The target is a DUF3874 domain-containing protein from Parabacteroides merdae: MVANNRQFQQIPPEEQLFLQYFRLPKKNEVGEFLLSIEILGRIKQKQRDFSYTKTVISNFGRLLKRNGIPSKRSNRGTIYQVVELSKS

The starting design is a 91-residue minibinder: MSEEEKELKEYLLLHFYDYSNQMNAILNGEDEDDDYPYTLEEVAERLAAARVLRDIAKKRSKNKEFREFYKEVKKEIKAVEKKFAEKLAQQ

Predicted complex (target, then binder):
């Protein structure tokens, strides 16, 4: 018998992957300014079995804001200030 | 589907819903920013890009996945076109 509801609070898979590969910039750290889809694209490159869905794409910006990722508007749309982990 | 077709489908999916999100945000007045105000011209630009993506999917609609995507995207674009036309009429 499988008990698949033992945890009532789990973060979505795309949020888990974001936190695995990116973080907030530290004080005075510039990082990179990326569109939400650019971040998703990098996640896909790192985890090739990750699949986009309409729901994931449409909600990813809110996910980033919920995680406190700084953002601003640009002529490309909303861009998010992140630092990619495992660089160098 | 071939690997190339999978990559194309993912490209279309990713960029279309990004354009759709941005157009709807502009048309709904979301994410206002004095440094980078959105304009209705930005909706027109993104709508033109979204139509290109729709047409790419249409050309490949012999494939079921591209056909289903095309049908969904066509409906989304028509909804944006209606709201955009309403906004233009209010000027």
């Amino acid at each position: 018998m499988v008990a698949n509801n033992r945890q009532f609070q789990q973060i979505p898979p795309e949020e888990q992957l974001f936190l695995q590969y990116f973080r907030l910039p530290k004080k005075n750290e510039v990082g990179e300014f990326l569109l939400s889809i650019e971040i998703l694209g990098r996640i896909k490159q790192k985890q090739r079995d990750f699949s986009y869905t309409k729901t994931v794409i449409s909600n990813f910006g809110r996910l980033l804001k919920r995680n406190g990722i700084p953002s601003k508007r640009s002529n490309r749309g909303t861009i998010y200030q992140v630092v990619e982990l495992s660089k160098s | 589907m071939s690997e190339e077709e999978k990559e194309l489908k993912e490209y279309l999916l990713l960029h279309f819903y990004d354009y759709s999100n941005q157009m709807n945000a502009i048309l709904n007045g979301e994410d206002e920013d004095d440094d980078y105000p959105y304009t209705l011209e930005e909706v027109a630009e993104r709508l033109a890009a979204a139509r290109v993506l729709r047409d790419i999917a249409k050309k490949r609609s012999k494939n079921k996945e591209f056909r289903e995507f095309y049908k969904e995207v066509k409906k989304e674009i028509k909804a944006v076109e209606k709201k955009f036309a309403e906004k233009l009429a209010q000027q």

The site on the target combines a hydrophobic patch (I37, L40, Y52 and I57), the lysines K44, K54 and K65, and a strand-loop-strand segment from K72 to T78. The binder lays its first helix across the patch, runs the following loop past target R73, and reaches target K54 with its third helix.

All structures and binding outcomes here are predictions, not measurements. Each mutant is compared with the reference, meaning the best design so far.

Hypothetically, would H15Y, D18L and R46S make this design a worse binder or a better one? Worse, by prediction. Binder positions 15 and 18 still rest against target I37, but serine gives up R46's hydrogen bond to the backbone of target N75. Binder L14 also loses target L40, and binder D31 its salt bridge to target K65. The starting design remains the reference.

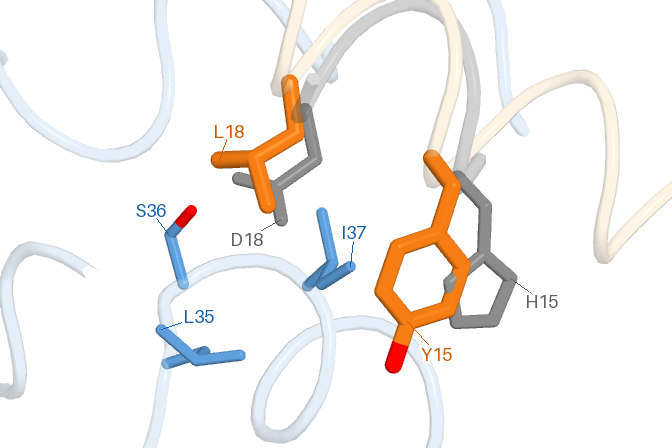
D18L and H15Y beside target L35, S36 and I37, with old side chains gray, new ones orange and target residues blue. Dashes in these pictures mark polar contacts in a single prediction; the discussion ignores those that don't recur across predictions.

Judge the mutant with D31Q and R46Q: does binding drop? Yes, predicted binding drops sharply. Neutral glutamines replace the acid that paired with target K65 and the arginine that reached target N75. The mutant cannot be placed reliably, so its new contacts are unknown.

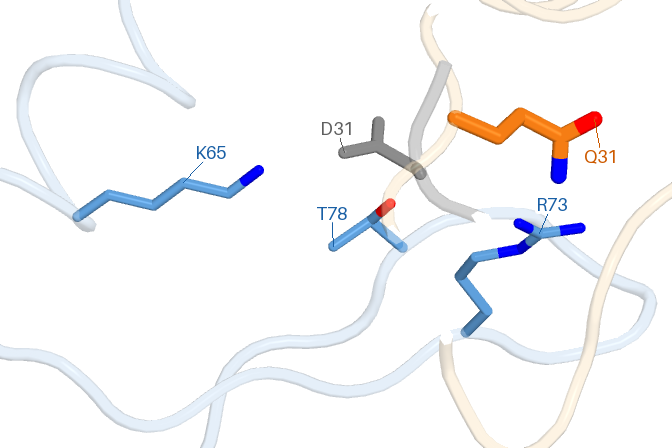
D31Q near target K65, R73 and T78, overlaid on the reference pose.

Do S2T, K9Y and A25E raise, lower or preserve binding? They raise it in the prediction, and this mutant becomes the reference. Binder positions 2 and 9 have no lasting target contact before or after. The new E25 grazes target R73, and binder E30 gains a backbone hydrogen bond to that residue. An acid near an arginine may help, though no swap is tested separately.

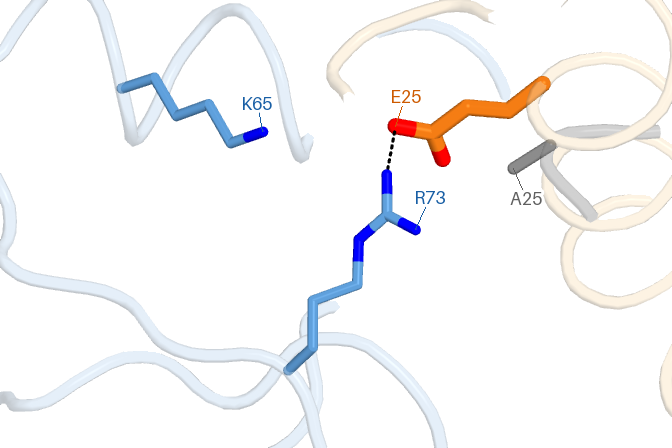
A25E near target K65 and R73.

How about E30W with Y36L: good idea or bad idea for binding? Bad idea; predicted affinity falls a long way. Binder position 30 loses its backbone bond to target R73. Where Y36 lay along target R73, S74 and N75, leucine reaches only R73. Binder D31 and D33 lose contacts too, suggesting that the whole loop is disturbed.

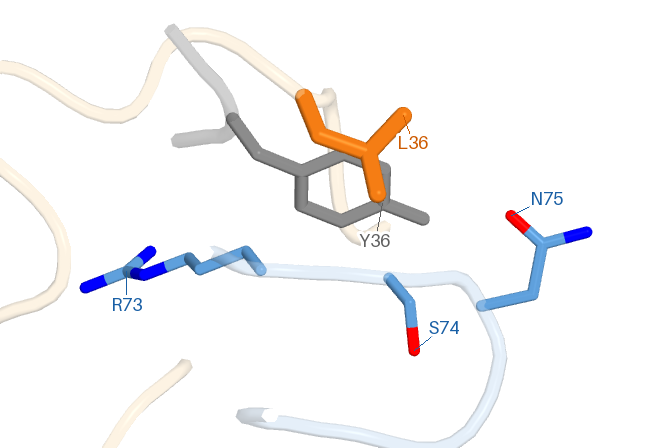
Y36L beside target R73, S74 and N75.

With E10L, L13M, Y17F and Y38K, is binding tightened or loosened? Greatly loosened, by the look of the model, which finds no dependable placement. In the reference, binder E10 pairs with target K44, L13 and Y17 border the patch, and Y38 rests on target R73. Removing an acid and adding a lysine plausibly suits this positive surface poorly.

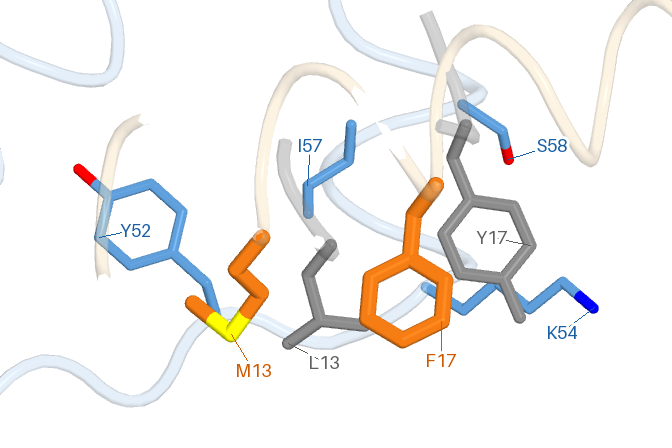
Y17F and L13M with target Y52, K54, I57 and S58.

Would L13K, E32D and D33N make binding worse or better? Far worse, as computed. Binder L13 skimmed target Y52 and I57, while E32 brushed target R73 and D33 lay against it. The new arrangement is too uncertain to read, but again the charge shifts toward positive opposite a basic site.

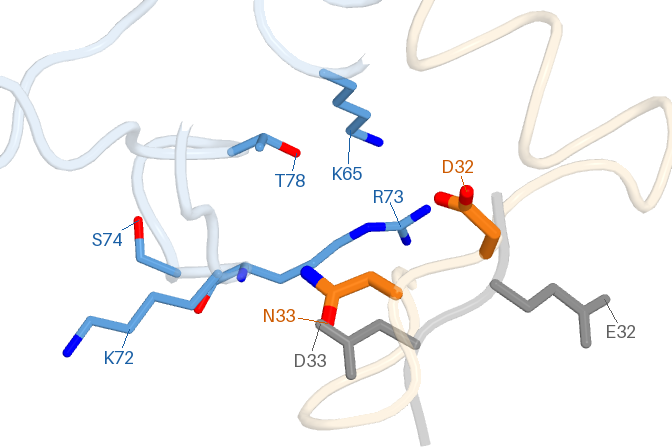
D33N and E32D near target K65, R73 and S74, overlaid on the reference pose.

Consider L13K, E25A and R46Y: does binding drop? Yes, it is predicted to drop steeply. The new lysine hydrogen-bonds to the backbone of target Y52, but alanine loses the light touch on target R73, and tyrosine only brushes target G77. Binder D31 trades target K65 for R73, and binder E10 loses its bridge to target K44. The new bonds apparently fail to cover the losses.

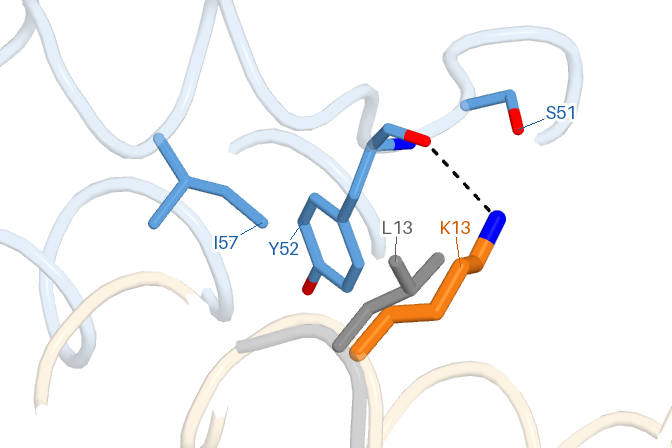
L13K beside target S51, Y52 and I57.

Is binding raised, lowered or preserved by D18S, E25D, Y36L and Y38H? Lowered a great deal in the prediction, with no trustworthy pose. Binder D18 sat against target I37, and the other swapped residues touched target R73. Every replacement is smaller, so lost packing is a possible cause.

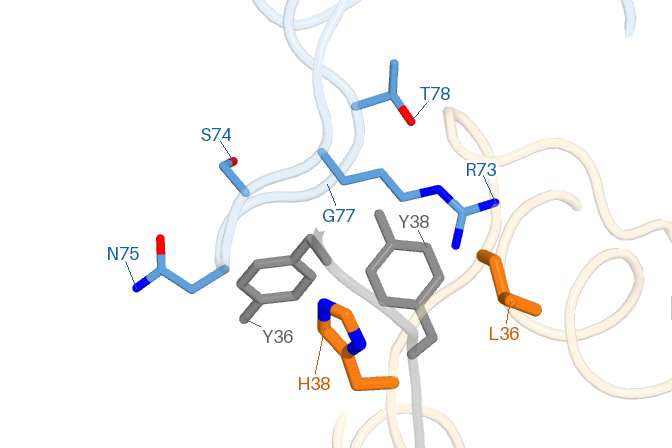
Y36L and Y38H near target R73, S74 and N75, overlaid on the reference pose.

S20N with E72D: good idea or bad? Good idea; predicted affinity rises, and both swaps join the reference. Binder position 20 stays clear of the target. The shorter acid at 72 keeps the salt bridge to target K54 and now also nestles against it, while binder Y38 gains a hydrogen bond to the backbone of target S74. Either gain could contribute.

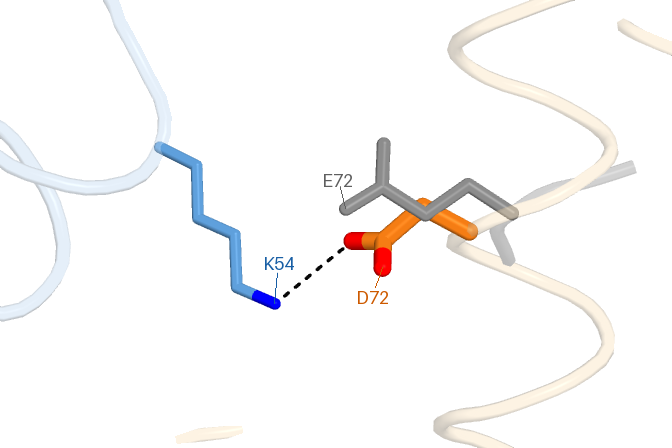
E72D beside target K54.

With E3K, E45R and A50M, is binding tightened or loosened? Seemingly neither, in the model, so the reference stays. None of these binder positions holds a target contact before or after. Binder N21 and E25 gain hydrogen bonds to target I57 and T78 respectively, perhaps offsetting lost loop contacts that include binder D31's bridge to target K65.

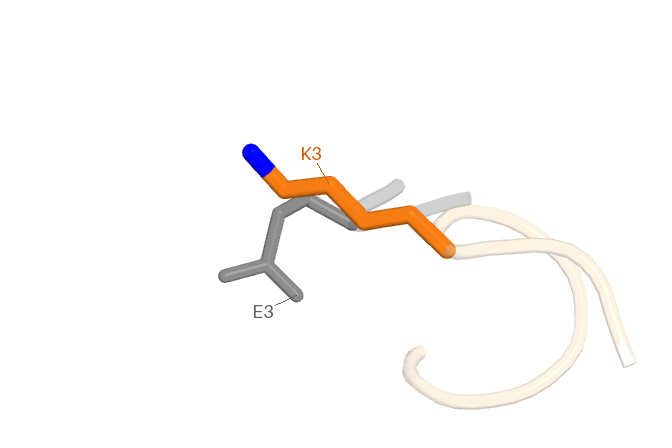
E3K, with no target residue close enough to draw.

Suppose the swaps are N21A and K71E: is binding worse or better? Neither, by prediction, and the mutant is set aside. Alanine still sits against target S58, though it cannot make asparagine's hydrogen bond to that backbone. Binder position 71 stays off the target. Hydrogen bonds from the binder's loop to target R73 and S74 also vanish, so these seem dispensable.

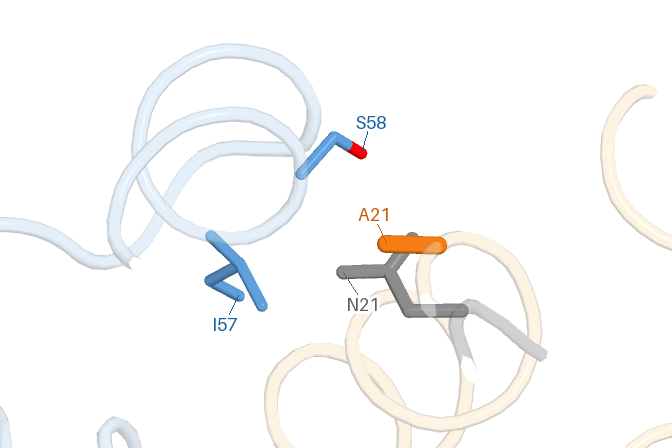
N21A beside target I57 and S58.

Judge E10Q with L14Q: does binding drop? Yes, modelled binding drops heavily. Q10 finds target S51 and the backbone of Y52 but has no charge to pair with target K44. Binder L14 touched the whole hydrophobic patch, whereas Q14 keeps only target I37 and Y52. A polar amide probably fits that greasy surface poorly, and the lost bridge may add to the cost.

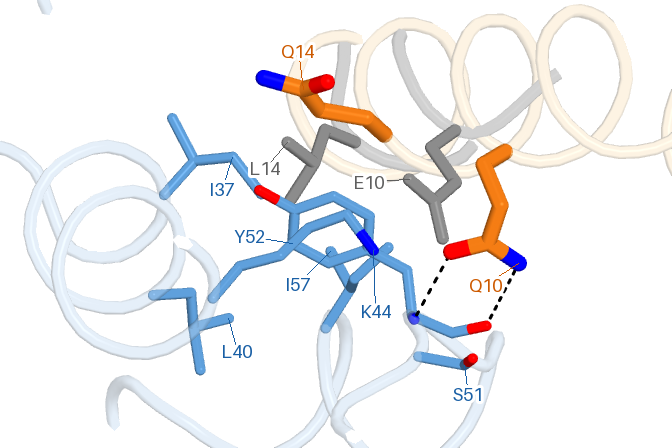
L14Q and E10Q among target I37, L40, K44, Y52 and I57.

Do Y17F and Y36D raise, lower or preserve binding? They lower it greatly, as computed. F17 keeps tyrosine's contacts with target K54 and I57, which points suspicion at D36. It gains a salt bridge to target R73 but leaves target S74 and N75, and neighboring loop contacts rearrange. Complementary charge may be no substitute for a broad ring here.

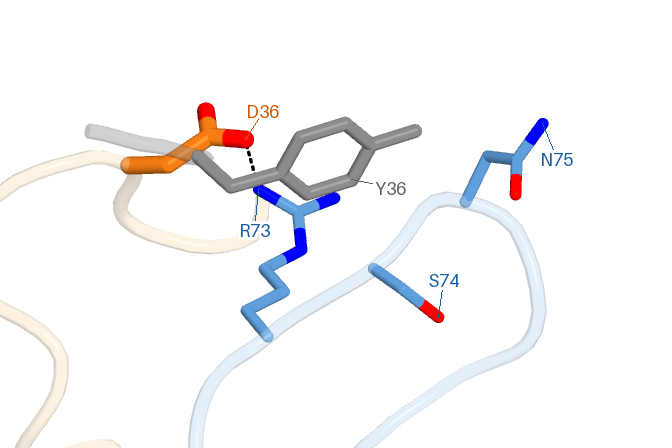
Y36D beside target R73, S74 and N75.

What about L14N, Q22Y and D33L: good idea or bad? Bad idea; expected binding plunges, and no reliable pose emerges. Binder Q22 only skimmed target R76 and G77, but L14 covered the patch and D33 leaned on target R73. A small polar residue at the patch and a missing acid in the loop are both plausible causes.

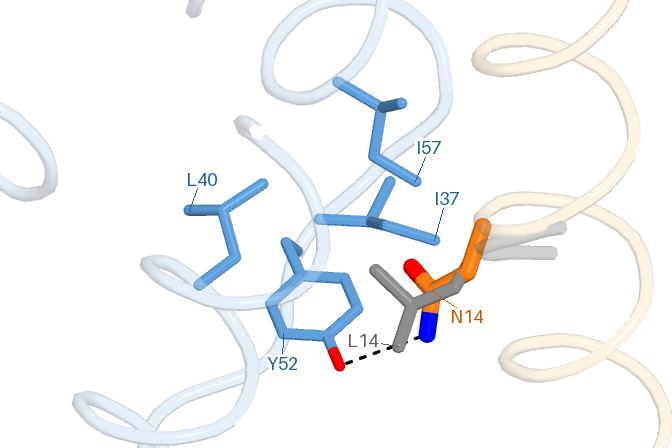
L14N with target I37, L40, Y52 and I57.

With L14F, Q22T, D31A and Y38W, does binding tighten or loosen? It loosens greatly in the model. F14 keeps the patch and adds target K44, W38 spreads onto target G77 and T78, and T22 stays marginal. However, A31 cannot pair with target K65, binder E10 slips off target Y52, and binder Y17 off target I57. The larger rings may gain contact at their neighbors' expense.

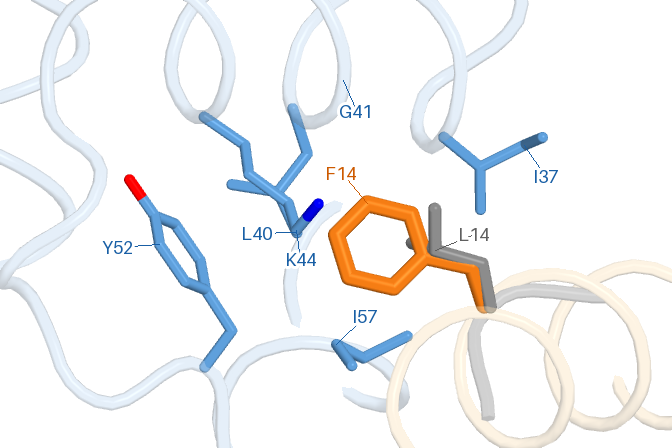
L14F among target I37, L40, K44, Y52 and I57.

Hypothetically, would Y19N, N21A, K59D and E86K make binding worse or better? Better, by prediction, and this mutant becomes the reference. Among the swapped positions only 21 touches the target, again keeping target S58 without the hydrogen bond. Binder E42 gains a salt bridge to target R73 as some loop hydrogen bonds disappear. N21A was earlier part of a neutral pair, and the contacts do not clearly explain the gain.

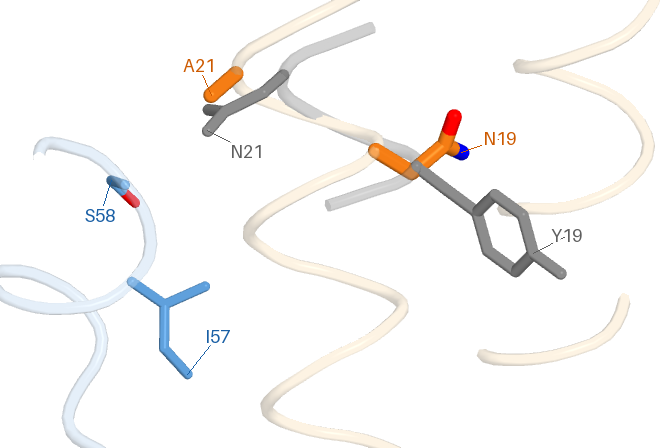
N21A and Y19N with target I57 and S58.

Take L14E, Q22L and Y38F: does binding drop? Yes, predicted binding drops far. L22 remains peripheral and F38 still rests on target R73, but E14 retains only target Y52 from the patch. Binder H15 also leaves target I37. The likely problem is the cost of burying a charge against hydrophobic residues, even on a basic target.

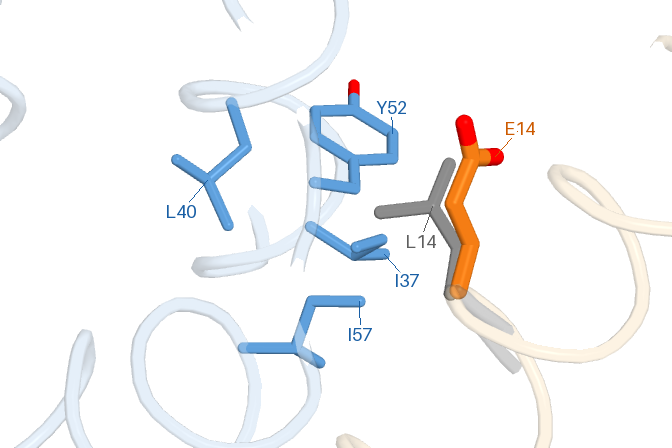
L14E with target I37, L40, Y52 and I57.

Is binding raised, lowered or preserved by Y36T, Y38K, D72E and E76Q? Much lowered, as modelled. Both tyrosines lay against target R73, and neither replacement keeps a steady hold on the target. Both acids paired with target K54, which E72 now just grazes and Q76 leaves. Glutamate at 72 formed that bridge in earlier designs, so its failure here probably depends on the accompanying swaps.

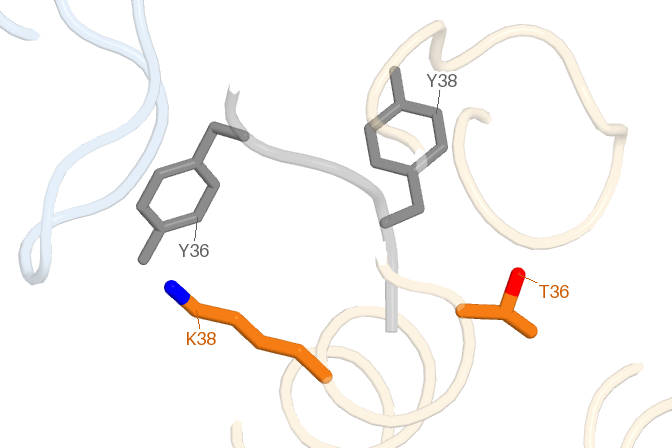
Y36T and Y38K, with the old binder overlaid on the new pose and no target residue close enough to draw.

E10Y, Y17Q, P37W and E42W: good idea or bad for binding? Bad idea; computed affinity falls sharply, and the binder's position becomes uncertain. The swaps remove the acids that paired with target K44 and R73, along with the ring that lay on target K54 and I57. Binder P37 made a backbone hydrogen bond to target R73, and losing its rigidity may unsettle the loop.

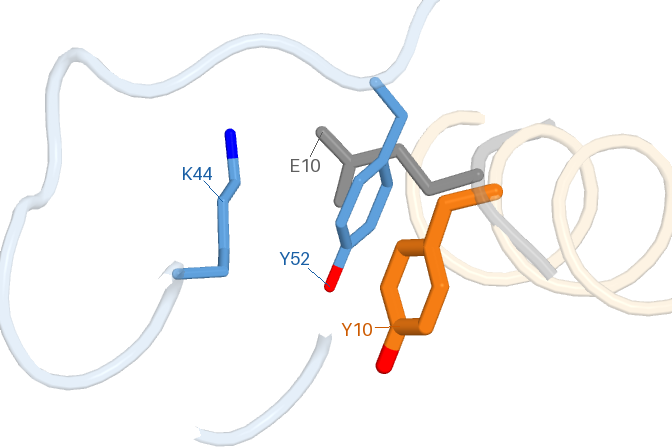
E10Y near target K44 and Y52, overlaid on the reference pose.

The best design overall carries S2T, K9Y, Y19N, S20N, N21A, A25E, K59D, E72D and E86K. It is predicted to bind far better than the start, with a confidently modelled interface.

Its sequence is: MTEEEKELYEYLLLHFYDNNAQMNEILNGEDEDDDYPYTLEEVAERLAAARVLRDIAKDRSKNKEFREFYKDVKKEIKAVEKKFAKKLAQQ

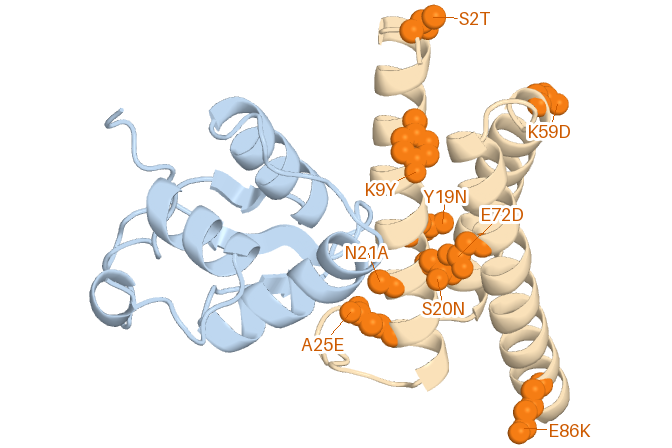
The final complex, with the target pale blue, the binder pale orange and side chains that differ from the start as orange spheres.

What does this target want from a binder? Since swaps always come in groups here, each preference is an inference. The predictions favor leucine at binder position 14 against target I37, L40, Y52 and I57, flanked by binder H15, Y17 and D18. In the binder's loop they favor tyrosines at 36 and 38 lying on target R73, with D33 and the backbone of P37 supplying hydrogen bonds. Alanine suffices at binder position 21, opposite target S58.

Around that packing, the predictions favor acids facing the target's bases: binder E10 for target K44, D72 and E76 for target K54, E42 for target R73, and D31 for target K65, although one mutant loses that last bridge at no net cost. They disfavor polar, charged or bulkier residues at binder position 14, replacing either loop tyrosine, and stripping acids from the interface or adding lysines to it. The designs predicted to improve leave the central packing residues alone and change the rim or positions away from the target.